# A nanobody against a bacterial mRNA interferase

The nanobody covers a face of this bacterial mRNA interferase made mostly of strands and loops. Exposed hydrophobic side chains lie there among lysines, glutamines and stretches of accessible backbone.

Target sequence: MAEIEIWRGDIVLVDLSGALGGEKKNDASIGARPCVVVQNDGGNRASPLTIVAPLNDAKQYKGYPTQVQVTPQDGVQKDCIVDCGHLRNIDRDARIQKWLGRLSAAAMTRVNEALKASLGL

Starting nanobody: QVQLVESGGGLVQPGGSLRLSCAASRSILDFAMAGWYRQAPGKERESVASHFSDGGPFYADSVKGRFTISRDNAKNTVYLQMNSLKPEDTAVYYCTTFDEEEMKNSWGQGTQVTVSS

Predicted complex (target, then binder):
Amino acid sequence: MAEIEIWRGDIVLVDLSGALGGEKKNDASIGARPCVVVQNDGGNRASPLTIVAPLNDAKQYKGYPTQVQVTPQDGVQKDCIVDCGHLRNIDRDARIQKWLGRLSAAAMTRVNEALKASLGL
Amino acid sequence: QVQLVESGGGLVQPGGSLRLSCAASRSILDFAMAGWYRQAPGKERESVASHFSDGGPFYADSVKGRFTISRDNAKNTVYLQMNSLKPEDTAVYYCTTFDEEEMKNSWGQGTQVTVSS
């Protein structure tokens, strides 16, 4: 049983090391990074897996509809980007190391639009 | 920017113990996370243990109960106490930090741990 209960919109520290299945091997510089939980809460209760979008440095903003700019007023520690273009399906107990906070409802509304763009919906 | 230097690796028999040290070039309190990863030959680098500025540590399932992460803030050093070592623990162990300002991990050069009879 997972020690960290997760909910959609949570910000969690996730070990993003290693490749899954046929993915390319990750660069050695990739390790634990903050991510936003984007999987619905029914799935979060029923499955050992969840889906996350990583947080990236604000300087990586390119204006893509899959990128969401967020600020400390949204619950992050500094200006950064929720990268809905690079979603990860992860094992909760194996990869989530710490709960960091929660995105504001306003930010999650923008994340929902970025997810629609990312997934062609 | 931050330099991380690991030490304490070596050759040890199964069931033995080692203590790894990671000296940081600046205050370890400046990082949200400081921890240890490892990479065995032909395998991908994997998380072993993480120490946080607040809250309790994280351990990979494969090392829970055998490994303990700790820190000495005055010496800017993170430790990994490894007990009941198994051949499966053989790997290069890397010290790592996460810097929230750069949104980036930093890594040491690694220290070899070999568990062999």
């Amino acid at each position: 049983m997972a020690e960290i209960e997760i909910w959609r919109g949570d910000i969690v520290l996730v070990d993003l090391s290693g490749a899954l299945g046929g993915e390319k091997k990750n660069d050695a510089s990739i390790g634990a990074r903050p991510c936003v939980v984007v999987q619905n809460d029914g799935g979060n209760r029923a499955s050992p897996l969840t889906i996350v979008a990583p947080l990236n440095d604000a300087k990586q903003y390119k204006g893509y509809p899959t990128q969401v700019q967020v600020t400390p007023q949204d619950g992050v520690q500094k200006d950064c980007i929720v990268d809905c273009g690079h979603l990860r399906n992860i094992d909760r107990d194996a990869r989530i190391q710490k709960w960091l906070g929660r995105l504001s409802a306003a930010a999650m509304t923008r994340v929902n639009e970025a997810l629609k763009a990312s997934l062609g919906l | 920017q931050v330099q991380l230097v690991e030490s304490g690796g070596g050759l040890v028999q199964p069931g033995g113990s080692l203590r790894l040290s990671c000296a940081a070039s600046r205050s370890i309190l400046d990082f949200a996370m400081a921890g240890w990863y490892r990479q065995a030959p032909g395998k991908e680098r994997e998380s072993v243990a993480s120490h946080f500025s607040d809250g309790g540590p994280f351990y990979a399932d494969s090392v829970k109960g055998r490994f303990t992460i700790s820190r000495d803030n005055a010496k800017n050093t993170v430790y990994l106490q490894m007990n009941s070592l198994k051949p499966e623990d053989t790997a290069v162990y890397y010290c790592t930090t996460f810097d929230e300002e750069e949104m980036k991990n930093s890594w040491g050069q690694g220290t070899q741990v070999t568990v062999s009879s």

Numbering runs sequentially along each chain, with no antibody scheme applied. Every structure and outcome here comes from a predictive model, and no binding has been measured.

At the start, the binder's CDR2 lies against target L13, Q97 and K98, while its CDR3 reaches target G31 to P34, L55 to D57, Q77 and K78. The framework also takes part, with binder Y37, S47 and W107 meeting target D15, Q97 and the loop around S29. Each variant is built on the baseline, the best design so far, and compared with it.

## The rim at target K78 and the patch at L13 and P34

The first variant carries E101D in CDR3, and its predicted affinity is about the same as the baseline's. Both glutamate and aspartate hydrogen-bond to target K78 through the binder's backbone. Shortening the side chain keeps that bond and the negative charge, which probably explains the indifference. The baseline stays as it is.

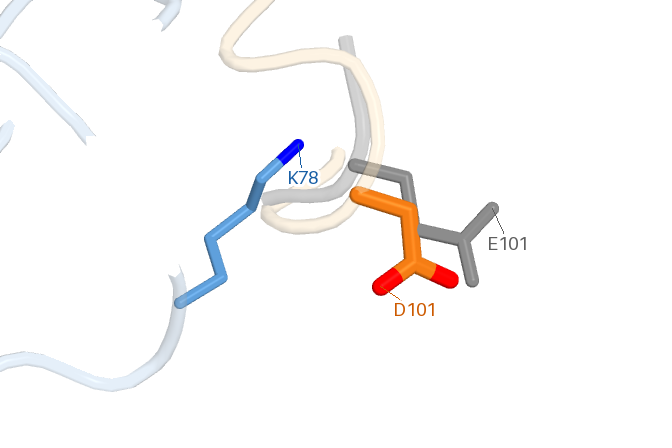
E101D beside target K78, with the old side chain in gray, the new one in orange and target residues in blue. Throughout, dashed lines are the polar contacts of just the one model drawn; the text follows the consensus of the predictions, so the two can differ.

Pairing F52L in CDR2 with F98G in CDR3 gives a variant that is far inferior by the score. In the baseline, binder F52 rests against target L13, Q97 and K98, and binder F98 against target P34. With both rings gone, the model cannot place the nanobody reliably. Lost nonpolar surface is a plausible cause, though the two edits cannot be separated.

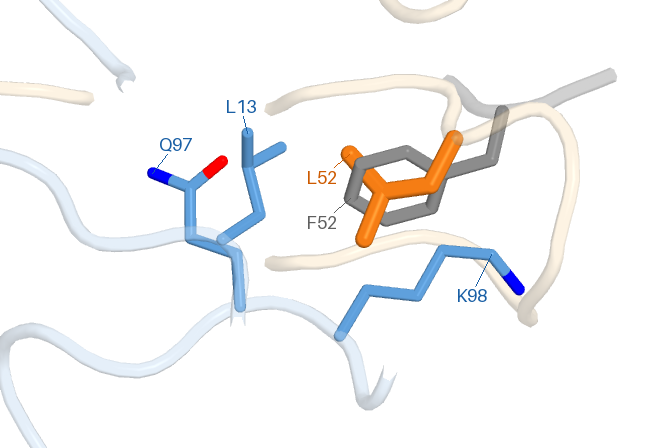
F52L, overlaid on the baseline pose, with target L13, Q97 and K98.

With F52I and E102D, predicted affinity is much lower, and again no dependable complex emerges. Binder E102 only grazes target D57, so suspicion falls more on position 52. Isoleucine is hydrophobic but lacks a flat face to lay across target L13 and the stems of Q97 and K98. An effect of E102D on the CDR3 loop remains possible.

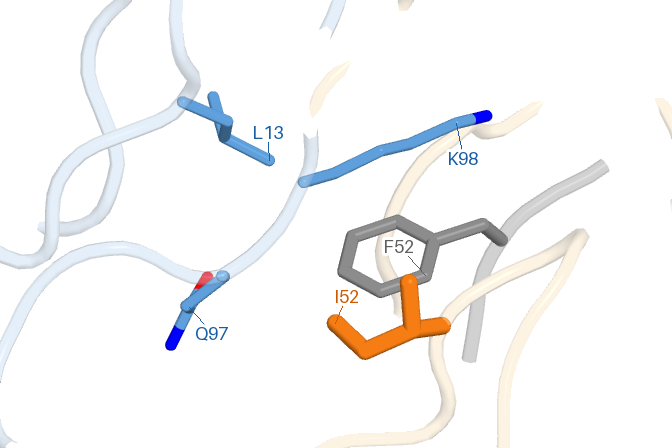
F52I with target L13, Q97 and K98.

Next come F98L and N105K, both in CDR3, and the variant is far inferior by the score. Binder N105 normally hydrogen-bonds to the backbone of target G31 and A32, a job suited to a short amide. Lysine is longer and brings positive charge near target R33, while leucine offers target P34 less surface than phenylalanine. The pose is too uncertain to show which matters more.

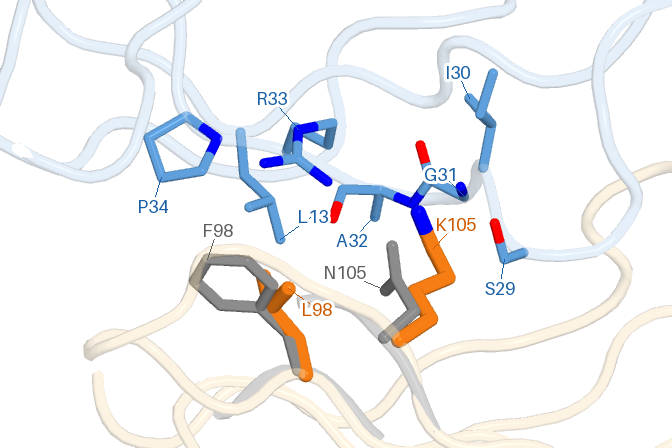
N105K and F98L, overlaid on the baseline pose, with target L13 and S29 to P34.

F52T together with F98A sends predicted affinity far lower. Two small side chains replace the rings that cover target L13 and P34, and the model finds no convincing arrangement. As with the earlier edit of both positions, the likely problem is too little hydrophobic bulk over this patch.

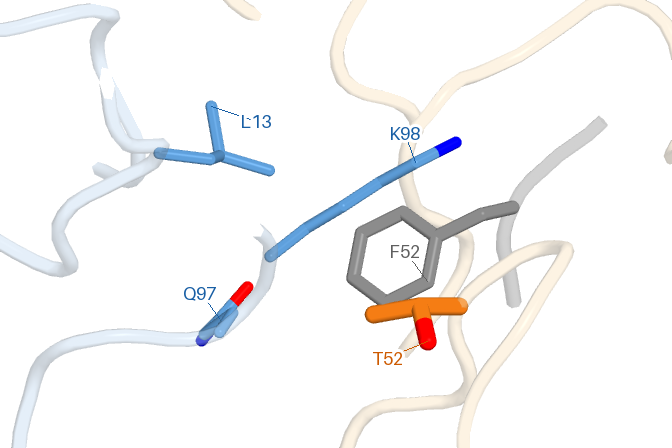
F52T with target L13, Q97 and K98.

## CDR2 along target Q97 and K98

The variant with S50T and D54L is inferior by the score, by a wide margin. In the baseline, binder S50 hydrogen-bonds to target Q97, and binder D54 holds target K98 with a salt bridge and a backbone hydrogen bond. Leucine cannot pair with a charge, and threonine's extra methyl might crowd the site. These remain inferences, since the variant has no trustworthy pose.

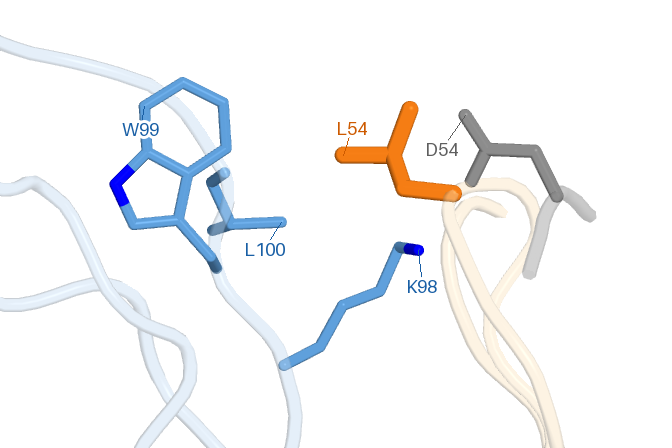
D54L, overlaid on the baseline pose, with target K98, W99 and L100.

Combining F58W with E101D yields higher predicted affinity. Binder W58 lies on target Q97 as the phenylalanine does, and binder D101 keeps the backbone bond to target K78. Because E101D alone makes little difference, the tryptophan is the likelier source of the gain, perhaps by spreading a broader ring over the glutamine. Both edits enter the baseline.

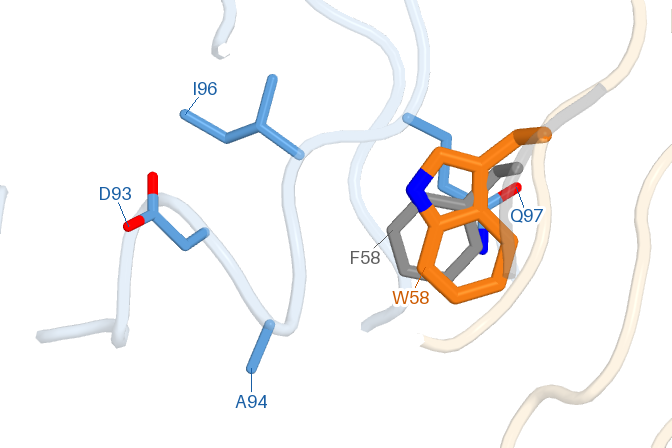
F58W with target D93, A94, I96 and Q97.

F52Y and D101T make a variant that is far inferior by the score. Tyrosine keeps the packing on target L13, Q97 and K98 and adds a hydrogen bond to Q97, and threonine retains the backbone bond to target K78. Binder D54 loses its backbone bond to target K98. These modest changes do not explain so large a drop, although a poorly accommodated hydroxyl or the loss of an acid near K78 could contribute.

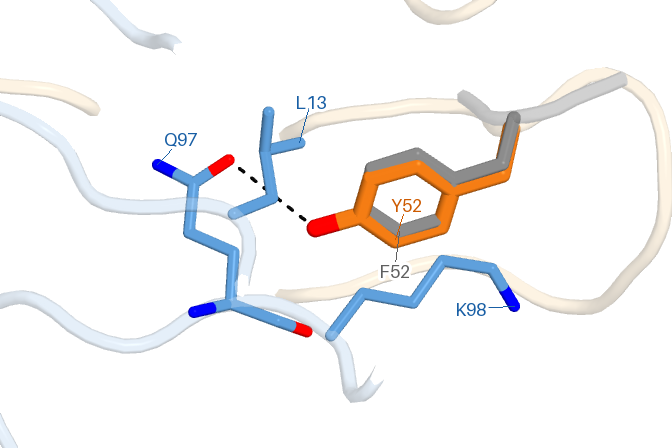
F52Y with target L13, Q97 and K98.

## The site at target L55 to D57 and the loop flanks

With G55E in CDR2 and M103Y in CDR3, predicted affinity is essentially unchanged. Binder E55 leans on target K98, which glycine hardly reaches. Binder Y103 keeps the methionine's contacts with target P34, L55, N56 and D57 and extends to K78 and C80. However, the backbone bonds from binder 103 to target R33 and from binder D54 to target K98 disappear. Gains and losses may cancel, and neither edit is kept.

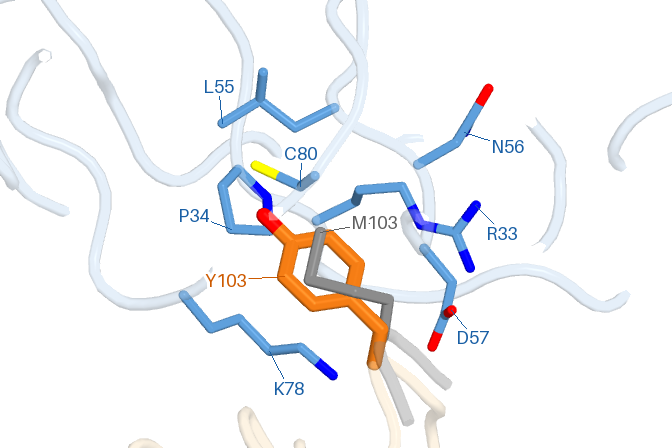
M103Y with target R33, P34, L55 to D57, K78 and C80.

G55Y and M103A, at the same two positions, leave the variant far inferior by the score and without a reliable pose. Alanine cannot span target P34 and L55 to D57 as methionine or tyrosine does, so it may leave a gap. A bulky ring at binder 55, next to target K98, could also disturb CDR2.

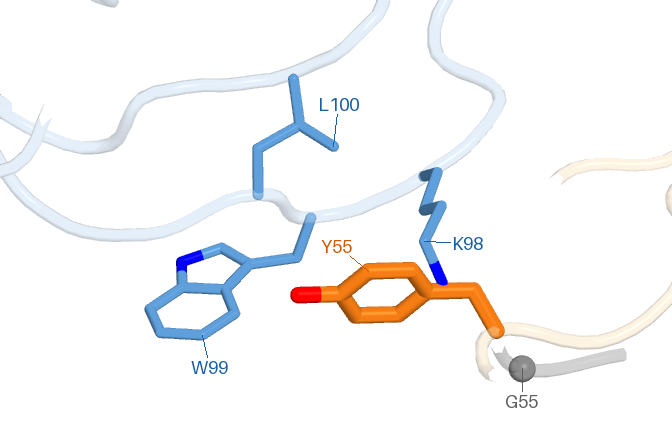
G55Y, overlaid on the baseline pose, with target K98, W99 and L100.

L29S in CDR1 and P57T in CDR2 together are superior by the score. Neither position touches the target consistently, before or after, so contacts do not account for the gain. An indirect effect on loop shape is possible. The backbone bond from binder D54 to target K98 is lost here too, which suggests it is dispensable. Both edits are carried forward.

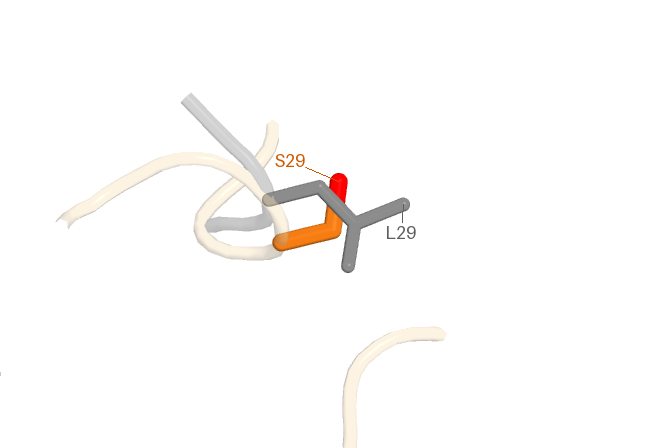
L29S, with no target residue near enough to be drawn.

The CDR3 pair E100Q and M103F is level with the baseline by the score. Binder Q100 only brushes target Q77 and K78, whereas the glutamate packs against Q77. Binder F103 keeps the backbone bond to target R33 and the packing on L55 to D57, and adds P34 and C80, which the methionine does not reach in this baseline. The site seems to accept a ring without a clear reward, and the baseline stands.

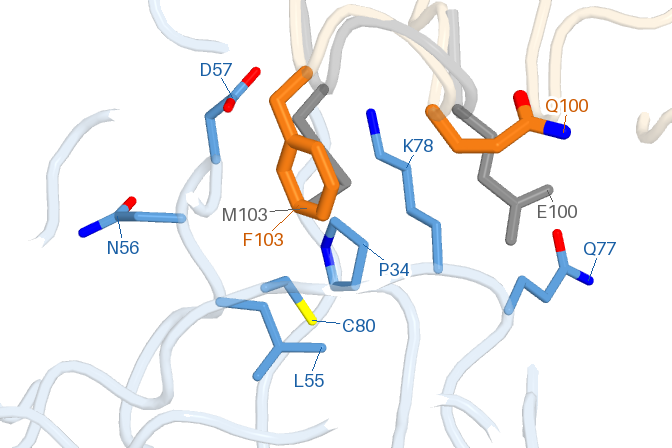
M103F and E100Q with target P34, L55 to D57, Q77, K78 and C80.

## Around target R33, P34 and the Q97 strand

For D54E with N105D, predicted affinity is much lower. Binder E54 still forms the salt bridge to target K98. In the current baseline, binder N105 hydrogen-bonds to target R33 and the backbone of target A32. Aspartate instead makes a salt bridge with R33 and bonds to the backbone of G31.

The contacts look reasonable and leave the drop largely unexplained. A carboxylate may suit this stretch of backbone less than an amide, which can both donate and accept hydrogen bonds, or the longer acid at binder 54 may fit poorly.

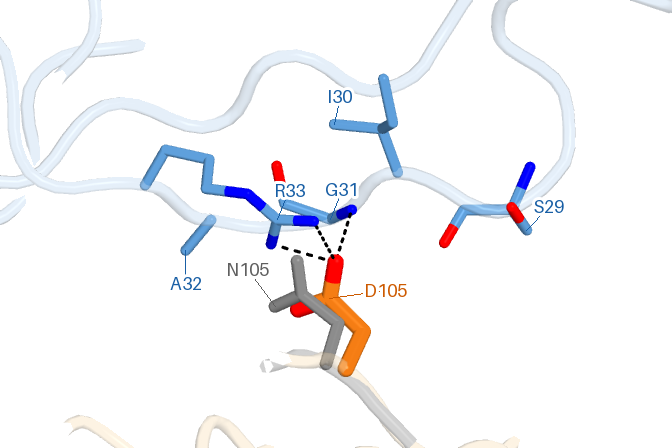
N105D with target S29, I30, G31, A32 and R33.

W58Y plus F98M is plainly inferior by the score. Binder Y58 stays on target Q97 and gains a hydrogen bond to the backbone of target A94. Binder M98 lies against target L13, leaving the phenylalanine's contacts with R33 and P34.

Elsewhere, binder Y37 and K64 pick up target G31 and M1 respectively, and binder M103 trades target D57 for C80. The new contacts apparently fail to make up for a smaller ring at 58, a missing ring at 98, or both.

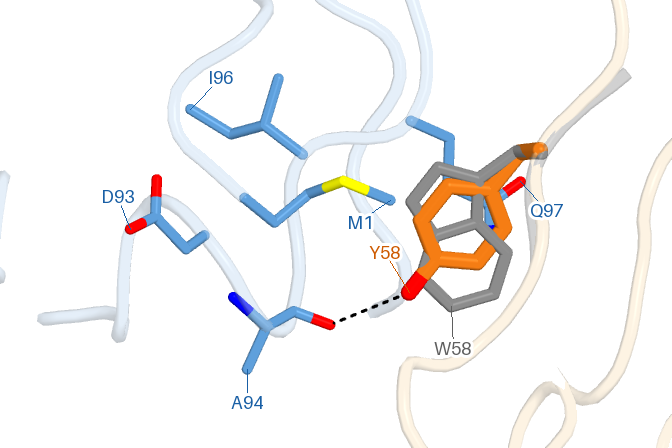
W58Y with target M1, D93, A94, I96 and Q97.

The single edit S53N leaves predicted affinity about where it is. Although this CDR2 position sits between two contacting residues, neither serine nor asparagine engages the target steadily, so the exchange probably has little to act on. It is not adopted.

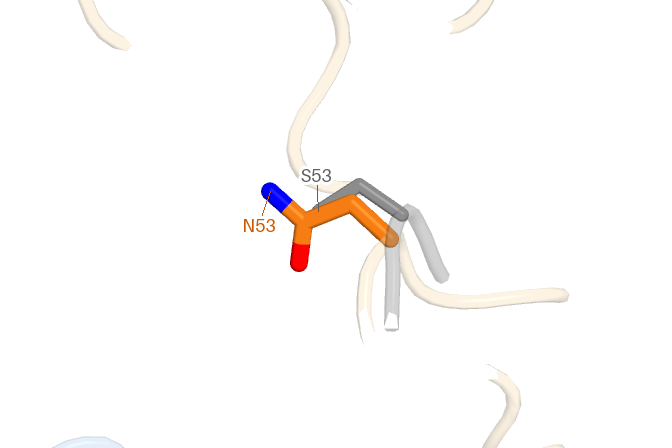
S53N, with no target residue close enough to appear.

D54Q with F98I brings a large fall in predicted affinity. The neutral glutamine gives up the salt bridge to target K98 and only skims Q77. Isoleucine makes glancing contact with target L13, A32 and P34, in place of the ring's packing on R33 and P34.

Binder E100 also leaves target Q77. Binder G55 gains a backbone bond to target K98, and binder Y37 and M103 reach target G31 and C80, but these seem poor substitutes for the charge pair and the ring.

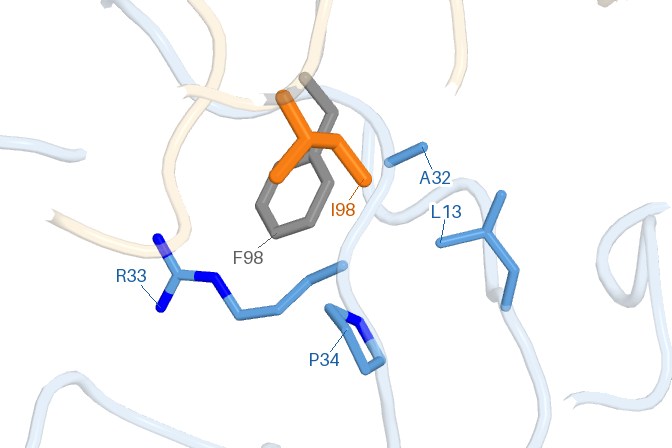
F98I with target L13, A32, R33 and P34.

## CDR1 and CDR3 facing target L100 and L55

A32L, a lone edit in the binder's CDR1, is superior by the score. The alanine has no lasting contact with the target, whereas leucine reaches target L100. The gain can be assigned to this edit, and the likely reason is that leucine against leucine extends the hydrophobic contact while the existing ones stay in place. It joins the baseline.

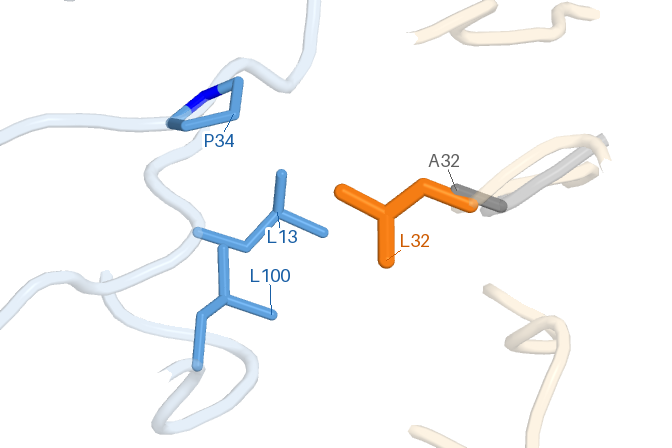
A32L with target L13, P34 and L100.

With M103F alone, predicted affinity barely moves. The ring keeps the packing on target L55, N56 and D57 and adds C80, but the backbone bond to target R33 goes. Binder N105 and W107 also stop packing against target G31. The extra bulk seems to trade one contact for others, and methionine stays.

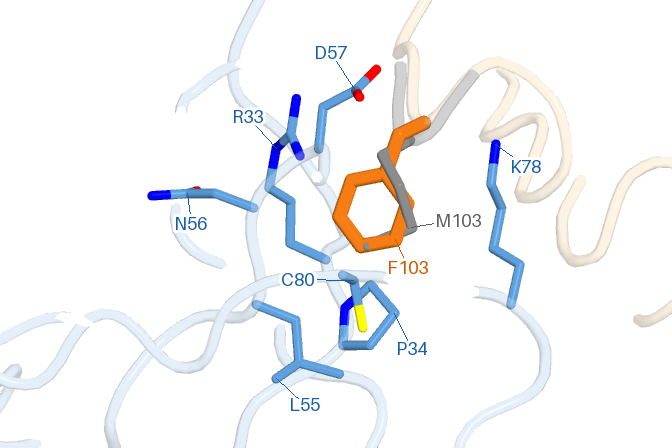
M103F with target R33, P34, L55 to D57, K78 and C80.

## The whole interface

The best design carries L29S, A32L, P57T, F58W and E101D. It is far superior to the starting nanobody by the score, and its interface is predicted with confidence.

Final nanobody: QVQLVESGGGLVQPGGSLRLSCAASRSISDFLMAGWYRQAPGKERESVASHFSDGGTWYADSVKGRFTISRDNAKNTVYLQMNSLKPEDTAVYYCTTFDEDEMKNSWGQGTQVTVSS

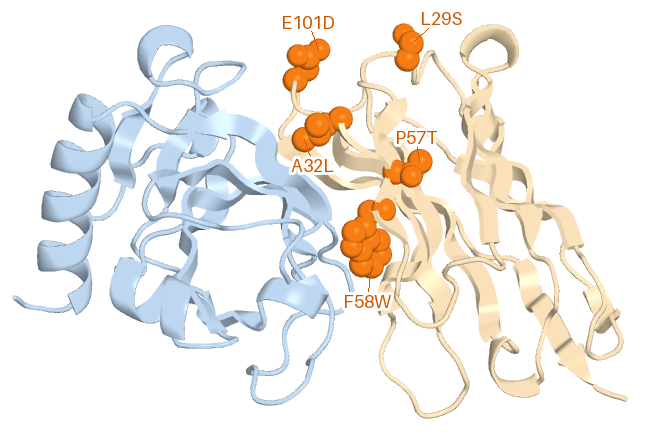
The final complex, with the target in pale blue, the binder in pale orange and side chains that differ from the start as orange spheres.

## What this target wants from a binder

The predictions favor broad nonpolar side chains on this face: phenylalanine at binder 52 over target L13, Q97 and K98, phenylalanine at 98 against target R33 and P34, tryptophan at 58 on target Q97, and leucine at 32 reaching target L100. Binder 103 appears to need a large side chain beside target L55 to D57, with methionine, phenylalanine and tyrosine faring similarly.

Among polar contacts, they favor aspartate at binder 54 for target K98 and asparagine at 105 for target R33 and the neighboring backbone. Either acid serves at binder 101. Binder Y37, S47 and S50 hydrogen-bond to target D15 or Q97, and W107 to the backbone of target S29, though none is tested alone.

The predictions argue against replacing the rings at binder 52 and 98, shrinking 103 to alanine, or altering 54 and 105. Each of those warnings comes from paired edits, so individual blame is uncertain. An added hydrogen bond or salt bridge is no guarantee of higher predicted affinity here, and the clearest single gain comes from extending hydrophobic contact to target L100.